A lysine on one of this target's strands is the distinctive feature of the site, because it attracts acidic side chains from both chains of the antibody. The target is a DUF4265 domain-containing protein from Bacteroidota, and the sequence shown may be one domain of it. The binder is an antibody Fv, and its residues are numbered straight along each chain. Structures and binding effects here are all computed rather than measured, and any of them may be wrong.

Target sequence: MDKKVILTYYDVEDKLAEEVLWIEPINEKVTYQVKSIPFFAPNIAYNDIIAVEEDNGHLYFDDIVEASEHSTIQIVFFKKEKIVEVLKDIETLKCSWEGMHEQKLLAIDVSPEINYKEIRDYLEKQFENKIFDYKEACLSEKHLNDLK

Starting binder, heavy then light: VH: EVKLHQSGAELVNPGASVKISCKAPGYSFGGFFIEWVKQRPGHGLEWIGEIYPKRGYSNYNEKFKDKATFTADTSSNTAYMQLSSLTSDDSAVYYCAKLGEGYWGQGTTVTVSS VL: DIELTQSPSSMYASLGERVTITCKASQDVFKYLNWFQQKPGKSPKTLIYHASKLADGVPSRFSGSGSGQDYSLIISSLEFEDMGIYYCLQSFIEPLTFGGGTKLELK

A model of the two together, with the target as the first chain:
């Protein structure tokens, strides 16, 4: 059965905020694996193995136990009219995504087998063309090495 | 919860400019869009446009591109709309909003004297 | 631009009556259709977002339905405080556009 974890982070205005992610237990409820893509929280990626703290029946993020080598990109579109085109591009680049249309948000999961240089070049081109703003919320060591 | 607080009513002369403020204290600002809406009695509601304060990027309804100018001050969590070259057609209530999320400011009445 | 056509433009209804207001979009808005209420001299109050989701603090007598181009706001049993003007709004694509409004008055 899937569970939820609460991540606490500082938003763009340095205010404390919370985001909820889906997780699955790994080792008899000792560790959990991240199973959704964060829209806001930094420094966490899909399939990361994490430790949690329980408080009043809620699970809170504690620490990364094992990095999955996935990366997380967080996008804000300037116009909704560009969203469908970008989704097609993201799927062509073999990335998974989750979206929030009203907020113009897109969260992208970049799996370890993908060459990140192609992703970075795409992201920067879209930013320069005023399609969207983006944040590399979590870059894995594998993906950082792709940029060398 | 988002609370959008707008500046007070304005009485202005034709040909002048006016600047309306919209503040969202205690809530996330700079990472999302703030939208502006015009309401005239008997003319319904019109979307003027929106601003993304983090980058200062604005989207204008083509109808208003020569009338309205958006700015923002992320340090004070305040968005601004300036209306220029005012005429009687600009007399209206103006709202700031986060329309997709259903949040509305209290409105600012602008009256352009004859 | 997406045009929203509301029907009726005005109506009279009795307390306890079921009221239905419709909004037709000129193209598919994929349920990015909101309903809000405005009383004289007041700012708008959102009732329904994403076609059918009830906004926080809104009485359960309000509901929304629809998809594609055709949407409805329903008040299951009219209350005195429900008098005012009702608008639809599409938030699918820029420019965001509004219906012409429906004035609801007590019979």
């Amino acid at each position: 059965m899937d569970k939820k974890v609460i991540l606490t982070y500082y938003d763009v205005e340095d205010k404390l905020a919370e985001e909820v992610l889906w997780i699955e237990p790994i080792n008899e409820k000792v560790t959990y694996q991240v199973k959704s893509i964060p829209f806001f929280a930094p420094n966490i990626a899909y399939n990361d193995i994490i430790a949690v703290e329980e408080d009043n029946g809620h699970l809170y993020f504690d620490d990364i136990v094992e990095a999955s080598e996935h990366s997380t990109i967080q996008i804000v579109f300037f116009k909704k009219e560009k969203i469908v085109e970008v989704l097609k591009d993201i799927e062509t680049l073999k990335c998974s995504w989750e979206g929030m249309h009203e907020q113009k948000l897109l969260a992208i999961d970049v799996s370890p087998e993908i060459n990140y240089k192609e992703i970075r070049d795409y992201l920067e081109k879209q930013f320069e063309n005023k399609i969207f703003d983006y944040k590399e919320a979590c870059l894995s060591e594998k993906h950082l090495n792709d940029l060398k | 919860e988002v609370k959008l607080h707008q500046s007070g009513a304005e009485l202005v002369n034709p040909g002048a400019s006016v600047k309306i403020s919209c503040k969202a204290p205690g809530y996330s600002f700079g990472g999302f869009f703030i939208e502006w809406v015009k309401q005239r009695p008997g003319h319904g509601l019109e979307w003027i446009g929106e601003i993304y304060p983090k980058r200062g990027y604005s989207n204008y309804n083509e109808k208003f591109k020569d009338k309205a100018t958006f700015t923002a001050d992320t340090s004070s969590n305040t968005a601004y709309m300036q209306l220029s070259s005012l005429t009687s057609d600009d007399s209206a209530v103006y709202y700031c909003a986060k329309l997709g999320e259903g949040y509305w400011g209290q409105g600012t009445t602008v009256t352009v004297s004859s | 631009d997406i045009e929203l056509t509301q029907s009726p433009s005005s109506m009279y209804a009795s307390l306890g009556e079921r009221v239905t207001i419709t909004c037709k979009a000129s193209q598919d808005v994929f349920k990015y259709l909101n309903w809000f209420q405005q009383k004289p001299g007041k700012s708008p109050k959102t009732l329904i977002y994403h076609a059918s989701k009830l906004a926080d603090g809104v009485p359960s007598r309000f509901s929304g339905s629809g998809s594609g181009q055709d949407y409805s706001l329903i008040i299951s049993s009219l209350e005195f405080e429900d008098m005012g003007i009702y608008y639809c709004l599409q938030s699918f694509i820029e420019p965001l556009t509004f219906g012409g409004g429906t004035k609801l008055e007590l019979k």

The lysine is the target's Lys104. In the starting model, heavy Glu50 and light Glu94 both form salt bridges with it. The target's Phe78 lies under heavy Phe33, Tyr52 and Tyr57, while its acidic Asp133 pairs with heavy Lys54 and Arg55. The light chain mostly covers the target's His101, Glu102 and Lys80. The site therefore mixes greasy patches with charges of both signs. This starting design is the first current lead, and each candidate below is compared with whichever design leads at that point.

## Candidate 1: heavy 33 and heavy 57

This candidate carries two substitutions: tyrosine in place of heavy Phe33, and glutamate in place of heavy Tyr57. Phe33 packs against the target's Phe78 and Lys104, and Tyr57 against Phe78 and Lys130.

The pair is expected to be a much weaker binder, so the starting design remains the current lead. The model does not settle on a reliable arrangement, which leaves no new contacts to read. Glutamate gives up tyrosine's aromatic ring over Phe78, a plausible cost, but the two changes cannot be separated here.

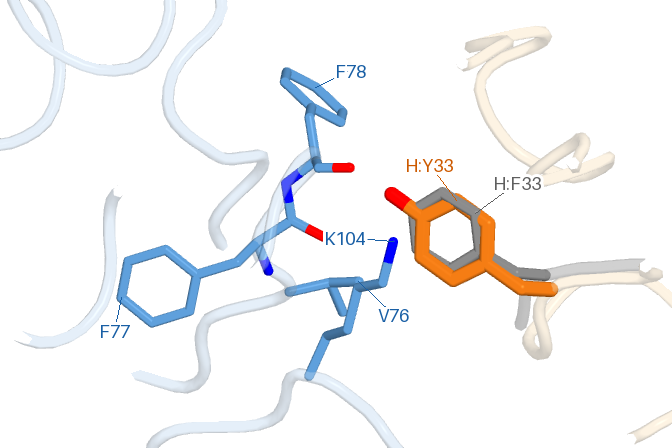
Tyrosine in place of heavy Phe33, laid onto the earlier design's arrangement, with the old side chain in gray, the new one in orange and the target's Val76, Phe77, Phe78 and Lys104 in blue. Throughout, dashed lines are the polar contacts of just the one model drawn; the text goes by what most predictions agree on, which may be fewer bonds.

## Candidate 2: heavy 57

Here threonine stands in place of heavy Tyr57, alone. The tyrosine being replaced rests on the target's Phe78 and Lys130.

Threonine is expected to hurt badly, and the current lead stays as it was. Again the predicted complex is too uncertain to show what the new residue touches. The likely reason is size: threonine is small and has no ring to spread across a phenylalanine.

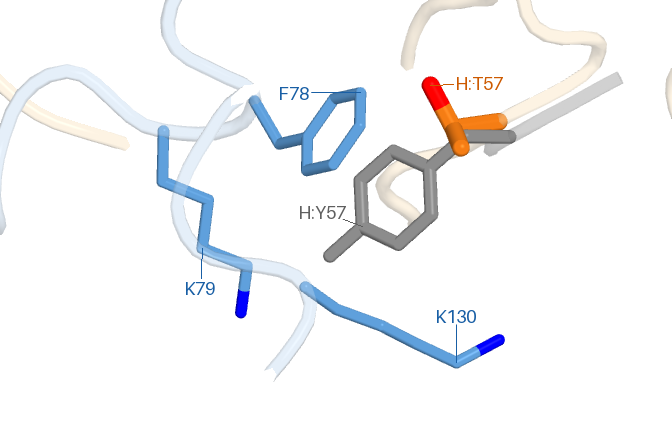
Threonine in place of heavy Tyr57, laid onto the earlier design's arrangement, near the target's Phe78, Lys79 and Lys130.

## Candidate 3: heavy 57

The same tyrosine, with the same contacts to the target's Phe78 and Lys130, now gives way to leucine. This substitution keeps a sizeable greasy side chain but removes both the ring and the hydroxyl.

The result is expected to be a far weaker binder than the current lead, which is kept. No dependable arrangement emerges, so the contacts cannot say why. The outcome suggests that greasiness alone does not replace what an aromatic, partly polar side chain offers here.

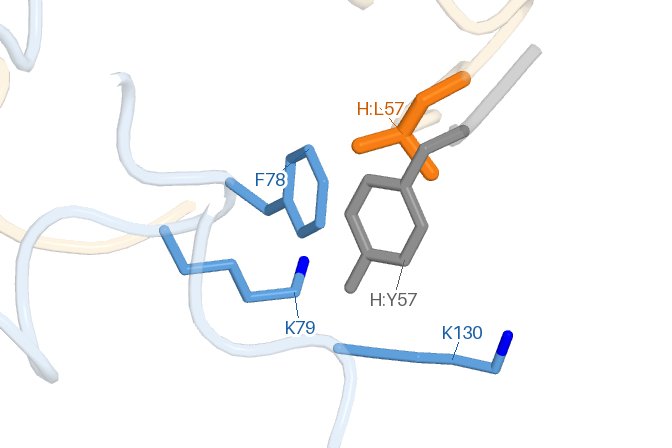
Leucine in place of heavy Tyr57, near the target's Phe78, Lys79 and Lys130.

## Candidate 4: heavy 33

This candidate places tryptophan in place of heavy Phe33, which packs on the target's Phe78 and Lys104. The new side chain is also aromatic, but larger, and it can form a hydrogen bond.

It is expected to be a much stronger binder, and it becomes the current lead. Trp33 packs on the target's Val76, Gln103 and Lys104. Its side chain hydrogen-bonds to the backbone of Gln103, and its own backbone also bonds to Gln103. The larger ring and added polarity probably contribute. The whole binder also shifts, however: heavy Tyr27 now reaches Leu16 and Ala17, and heavy Lys54 reaches Val12, while heavy Tyr52 loses Phe78 and Asp133. The gain may not belong to position 33 alone.

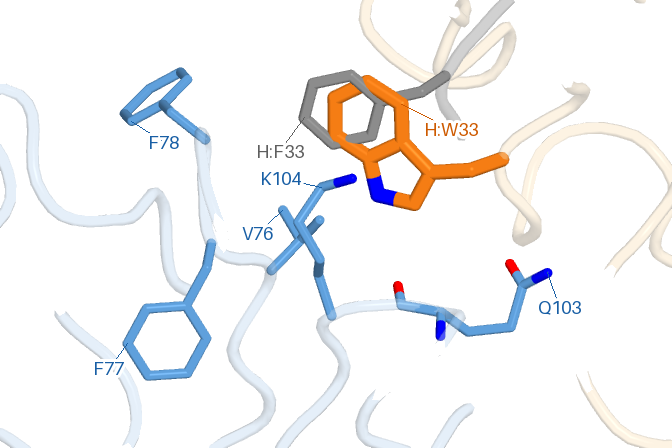
Tryptophan in place of heavy Phe33, near the target's Val76, Phe77, Phe78, Gln103 and Lys104.

## Candidate 5: heavy 101

Leucine goes in place of heavy Glu101, in the third heavy loop. In the current lead this glutamate makes no steady contact with the target, so the substitution trades a charged side chain for a greasy one at a seemingly idle position.

It is nevertheless expected to be a weaker binder, and Glu101 is retained. Leu101 finds no steady contact either. The contacts do not explain the loss.

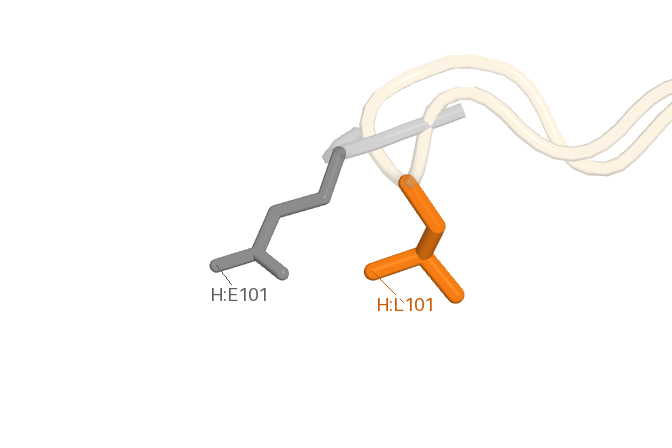
Leucine in place of heavy Glu101, with no target residue close enough to be drawn.

## Candidate 6: heavy 32

Now leucine replaces heavy Phe32, whose ring packs on the target's Phe40 and Gln103.

The substitution is expected to hurt, so the phenylalanine stays. Leu32 still packs on Gln103 but no longer on Phe40. Around it, heavy Tyr27 loses Leu16 and Ala17, and heavy Trp33 exchanges Val76 for Phe78. New hydrogen bonds, from heavy Glu101 to Gln103 and from the backbone of light Ser91 to His101, do not appear to make up the difference. Leucine's lack of an aromatic ring is a reasonable explanation.

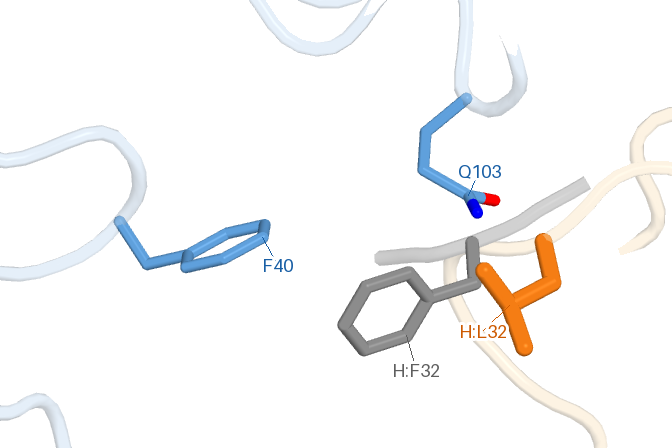
Leucine in place of heavy Phe32, near the target's Phe40 and Gln103.

## Candidate 7: heavy 27 and light 32

Two tyrosines change together: leucine in place of heavy Tyr27, and asparagine in place of light Tyr32. The first packs on the target's Leu16 and Ala17, the second on His101 and Glu102.

Together they are expected to make a weaker binder, and neither is carried forward. Leu27 has no steady contact, and light Asn32 keeps only His101. Light Ser91 also loses its packing on Glu102. Both new side chains are smaller and not aromatic, which fits the lost contact, though the share owed to each is unknown.

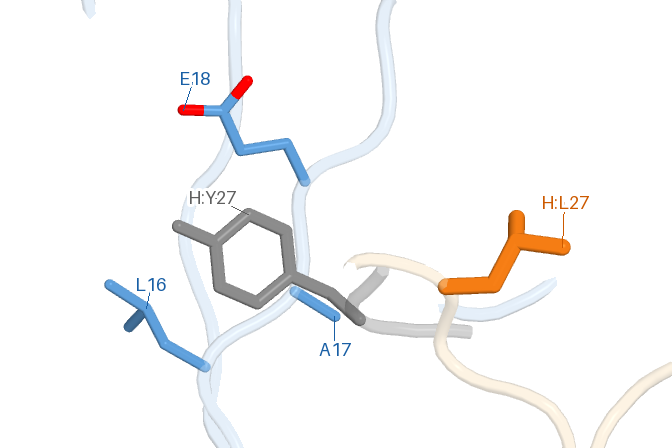
Leucine in place of heavy Tyr27, near the target's Leu16, Ala17 and Glu18.

## Candidate 8: light 91 and light 93

Both substitutions fall in the third light loop: glutamine in place of light Ser91, and valine in place of light Ile93. Ser91 hydrogen-bonds to the target's Lys80 through its backbone, and it both bonds to and packs on Glu102. Ile93 packs on Glu81.

This version is expected to bind less well than the current lead, which does not change. Gln91 keeps the backbone bond to Lys80, adds one to His101 and still packs on Glu102, but the hydrogen bond to Glu102 is gone. Val93 still packs on Glu81. That lost bond may matter, although the pair cannot be untangled here.

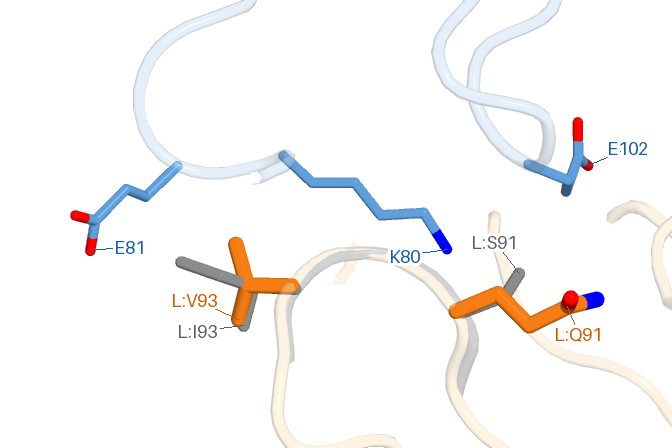
Glutamine in place of light Ser91 and valine in place of light Ile93, near the target's Lys80, Glu81 and Glu102.

## Candidate 9: heavy 57

Valine takes the place of heavy Tyr57. Since the binder shifted, this tyrosine packs on the target's Phe78 and Asp133 and also hydrogen-bonds to Asp133.

A much weaker binder is expected, and Tyr57 is kept. Val57 still packs on Phe78 but loses Asp133 altogether. Heavy Tyr27 also loses Leu16 and Ala17, and light Tyr32 loses Glu102. Valine is smaller, has no ring and cannot hydrogen-bond through its side chain, so the loss of Asp133 is an understandable cost.

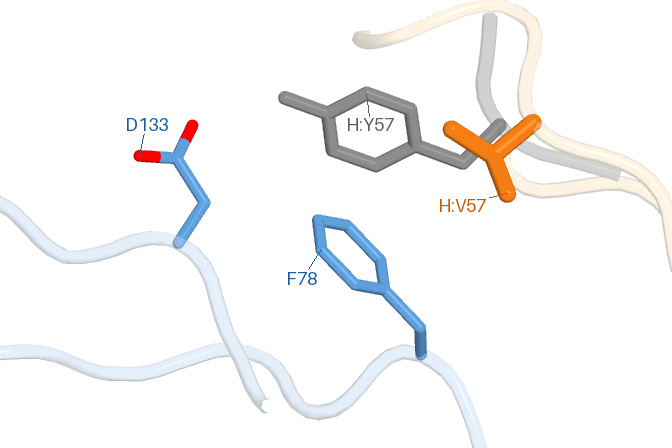
Valine in place of heavy Tyr57, near the target's Phe78 and Asp133.

## Candidate 10: heavy 52 and heavy 59

This candidate combines phenylalanine in place of heavy Tyr52 with aspartate in place of heavy Asn59. Tyr52 packs on the target's Val76. Asn59 hydrogen-bonds to the backbone of Phe78 and packs on Lys79.

The combination is expected to hurt severely, so both original residues remain. Phe52 packs on Val76 just as the tyrosine did. Asp59 gains a salt bridge with Lys79 but gives up the bond to the backbone of Phe78. That exchange may be a poor one, yet no single-residue test shows which substitution is responsible.

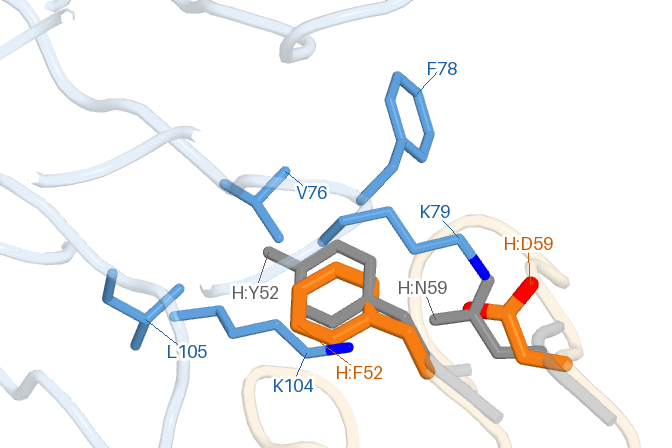
Aspartate in place of heavy Asn59 and phenylalanine in place of heavy Tyr52, near the target's Val76, Phe78, Lys79, Lys104 and Leu105.

## Candidate 11: heavy 28 and heavy 54

Asparagine comes in place of heavy Ser28, and arginine in place of heavy Lys54. Ser28 has only a marginal contact with the target's Tyr9, while Lys54 packs on Val12.

The pair is expected to be a stronger binder, and both substitutions enter the new current lead, alongside Trp33. Asn28 hydrogen-bonds to Tyr9 and packs on Phe40. Arg54 keeps Val12 and adds a salt bridge with Glu13, a natural match of opposite charges. Since the two arrive together, the benefit cannot be divided between them.

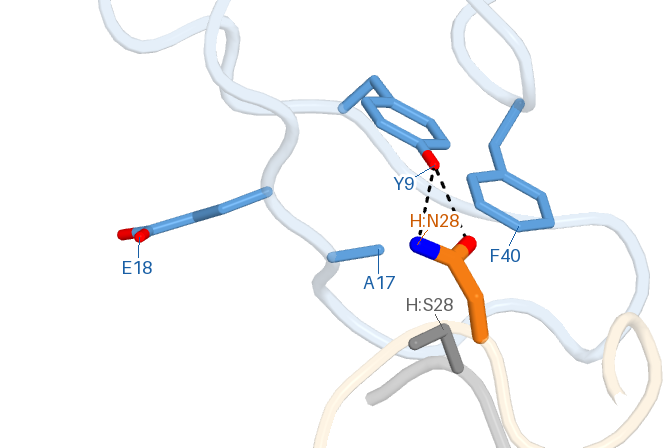
Asparagine in place of heavy Ser28, near the target's Tyr9, Ala17, Glu18 and Phe40.

## Candidate 12: heavy 32 and heavy 57

Asparagine in place of heavy Phe32 is joined by valine in place of heavy Tyr57. Phe32 packs on the target's Phe40 and Gln103. Tyr57 packs on Phe78 and Asp133 and hydrogen-bonds to the latter.

This double change is expected to give a far weaker binder, and the current lead stands. Asn32 keeps Gln103 but loses Phe40, and Val57 keeps only Phe78. Losing two aromatic rings at a partly greasy site probably costs binding, but this candidate cannot say how much Asn32 contributes.

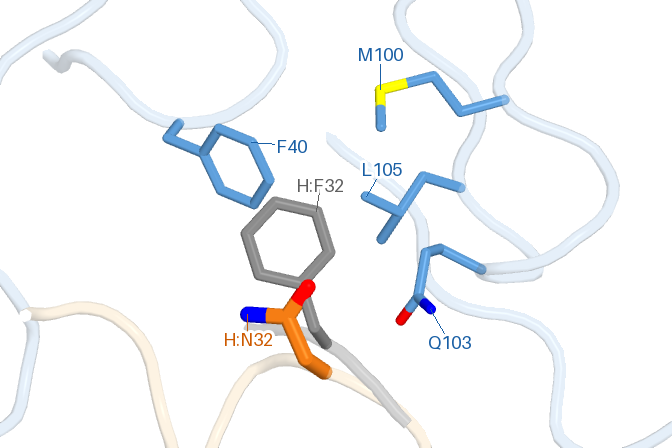
Asparagine in place of heavy Phe32, near the target's Phe40, Met100, Gln103 and Leu105.

## Candidate 13: light 91

Glutamine in place of light Ser91 is now tried by itself. As before, the serine's backbone bonds to the target's Lys80, and the residue also hydrogen-bonds to and packs on Glu102.

Alone, the substitution is expected to hurt a great deal, and Ser91 stays. Gln91 actually packs on both Lys80 and Glu102, and its side chain bonds to the backbone of Glu102. Nearby, though, light Asn34 loses its hydrogen bond to Glu102, and heavy Asn59 loses Lys79. The longer side chain may be disturbing neighbors that already fit.

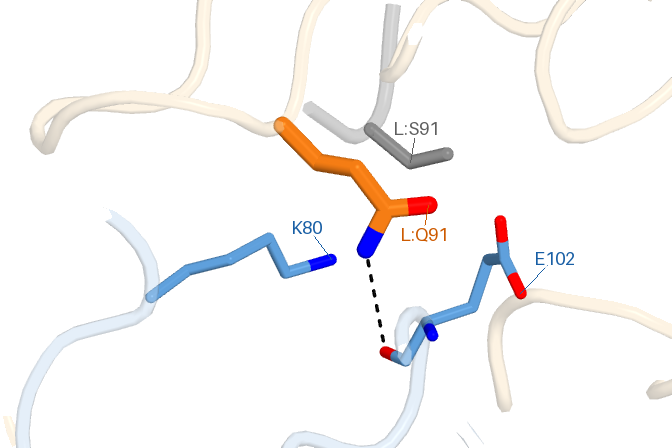
Glutamine in place of light Ser91, near the target's Lys80 and Glu102.

## Candidate 14: heavy 31 and light 91

The glutamine in place of light Ser91 returns, this time with glutamate in place of heavy Gly31. Gly31 only grazes the target's Phe40 and Leu105, and Ser91 holds its usual contacts with Lys80 and Glu102.

Binding is expected to be about the same, so the current lead is not replaced. Glu31 packs on Phe40 and forms a salt bridge with Lys135. Gln91 keeps its backbone bond to Lys80 and its packing on Glu102, but not the hydrogen bond to Glu102. Glu31's new charge pairing may offset the cost of Gln91, though Glu31 is not tested alone.

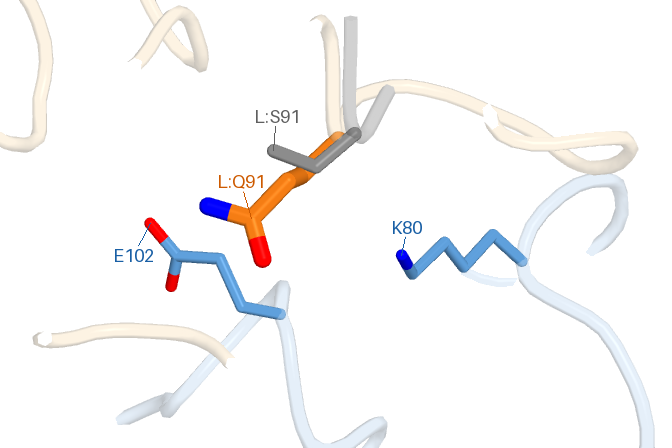
Glutamine in place of light Ser91, near the target's Lys80 and Glu102.

## Candidate 15: heavy 57

Valine in place of heavy Tyr57 is the only substitution here, made in the lead that holds Asn28 and Arg54. The tyrosine still packs on the target's Phe78 and Asp133 and hydrogen-bonds to Asp133.

The change is expected to make a much weaker binder, and it is dropped. Val57 retains Phe78 and loses Asp133. Heavy Asn28 also loses its bond to Tyr9, and heavy Trp33 its packing on Val76. As with the earlier valine, the missing ring and hydroxyl are the likeliest cause.

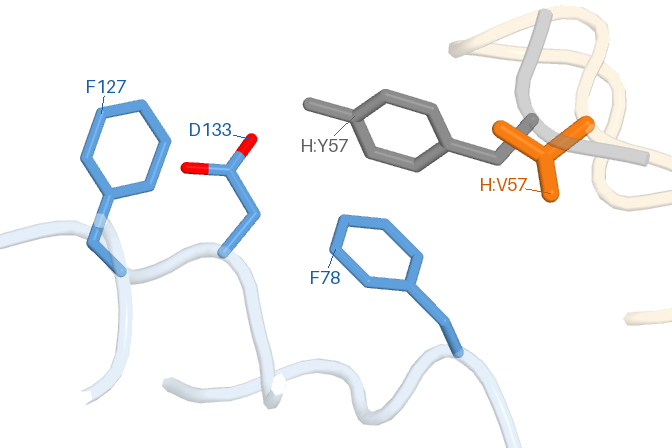
Valine in place of heavy Tyr57, near the target's Phe78, Phe127 and Asp133.

## Candidate 16: heavy 32

Leucine again goes in place of heavy Phe32, now in the newer lead. The phenylalanine packs on the target's Phe40 and Gln103.

It is expected to hurt strongly, and Phe32 remains. Leu32 touches the same two residues, so its own contacts do not account for the result. Elsewhere, heavy Leu99 loses a backbone bond to Gln103 and light Tyr32 loses Glu102, while heavy Glu101 gains Gln103. The lost aromatic character is again a fair guess.

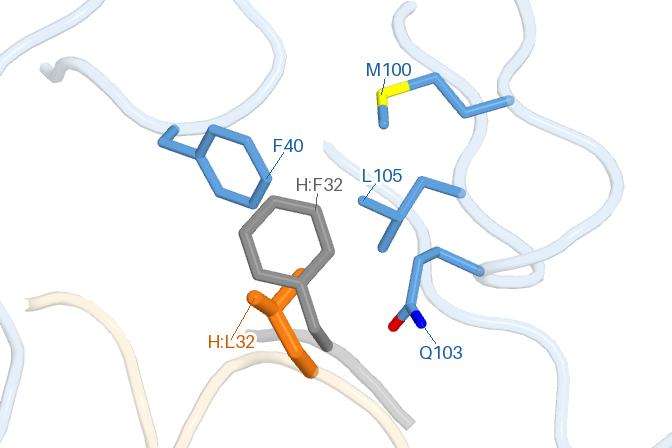
Leucine in place of heavy Phe32, near the target's Phe40, Met100, Gln103 and Leu105.

## The best design and what the target wants

The best design overall is the one from candidate 11. It differs from the start by heavy Trp33, Asn28 and Arg54, and is expected to be a much stronger binder than the starting design.

Final binder, heavy then light: VH: EVKLHQSGAELVNPGASVKISCKAPGYNFGGFWIEWVKQRPGHGLEWIGEIYPRRGYSNYNEKFKDKATFTADTSSNTAYMQLSSLTSDDSAVYYCAKLGEGYWGQGTTVTVSS VL: DIELTQSPSSMYASLGERVTITCKASQDVFKYLNWFQQKPGKSPKTLIYHASKLADGVPSRFSGSGSGQDYSLIISSLEFEDMGIYYCLQSFIEPLTFGGGTKLELK

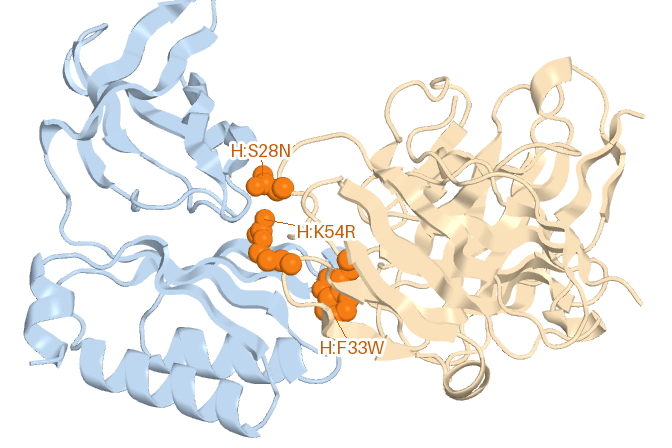
The whole final complex, with the target in pale blue, the binder in pale orange, and the side chains that differ from the start as orange spheres.

The predictions favor aromatic side chains at the center of the heavy chain's surface. Position 57 carries the clearest lesson: tyrosine serves both the target's Phe78 and Asp133, and threonine, leucine and valine are each expected to be much worse on their own. Position 32 favors phenylalanine over leucine, and asparagine looks unpromising there, though it is tried only beside a change at 57. At position 33, tryptophan is favored for its contacts with Val76, Gln103 and Lys104. Tyrosine there is tried only alongside a damaging kind of change at 57, so it remains unjudged.

Charge should be matched to place. The target's Lys104 is met by acids, heavy Glu50 and light Glu94, while Glu13 and Asp133 are met by heavy Arg54 and Arg55. Asparagine at 28 and arginine at 54 are favored as a pair, without proof that each helps.

On the light chain, a small serine at 91 is the safer choice. Glutamine is expected to hurt alone, and it breaks even only beside heavy Glu31. Tyrosines at heavy 27 and light 32, and the heavy Tyr52 and Asn59 pair, are best left alone, though their individual weights are unresolved. Heavy Glu101 also merits keeping, even though its contacts do not show why. Above all, the predictions advise against trading the central aromatic residues for smaller or merely greasy ones.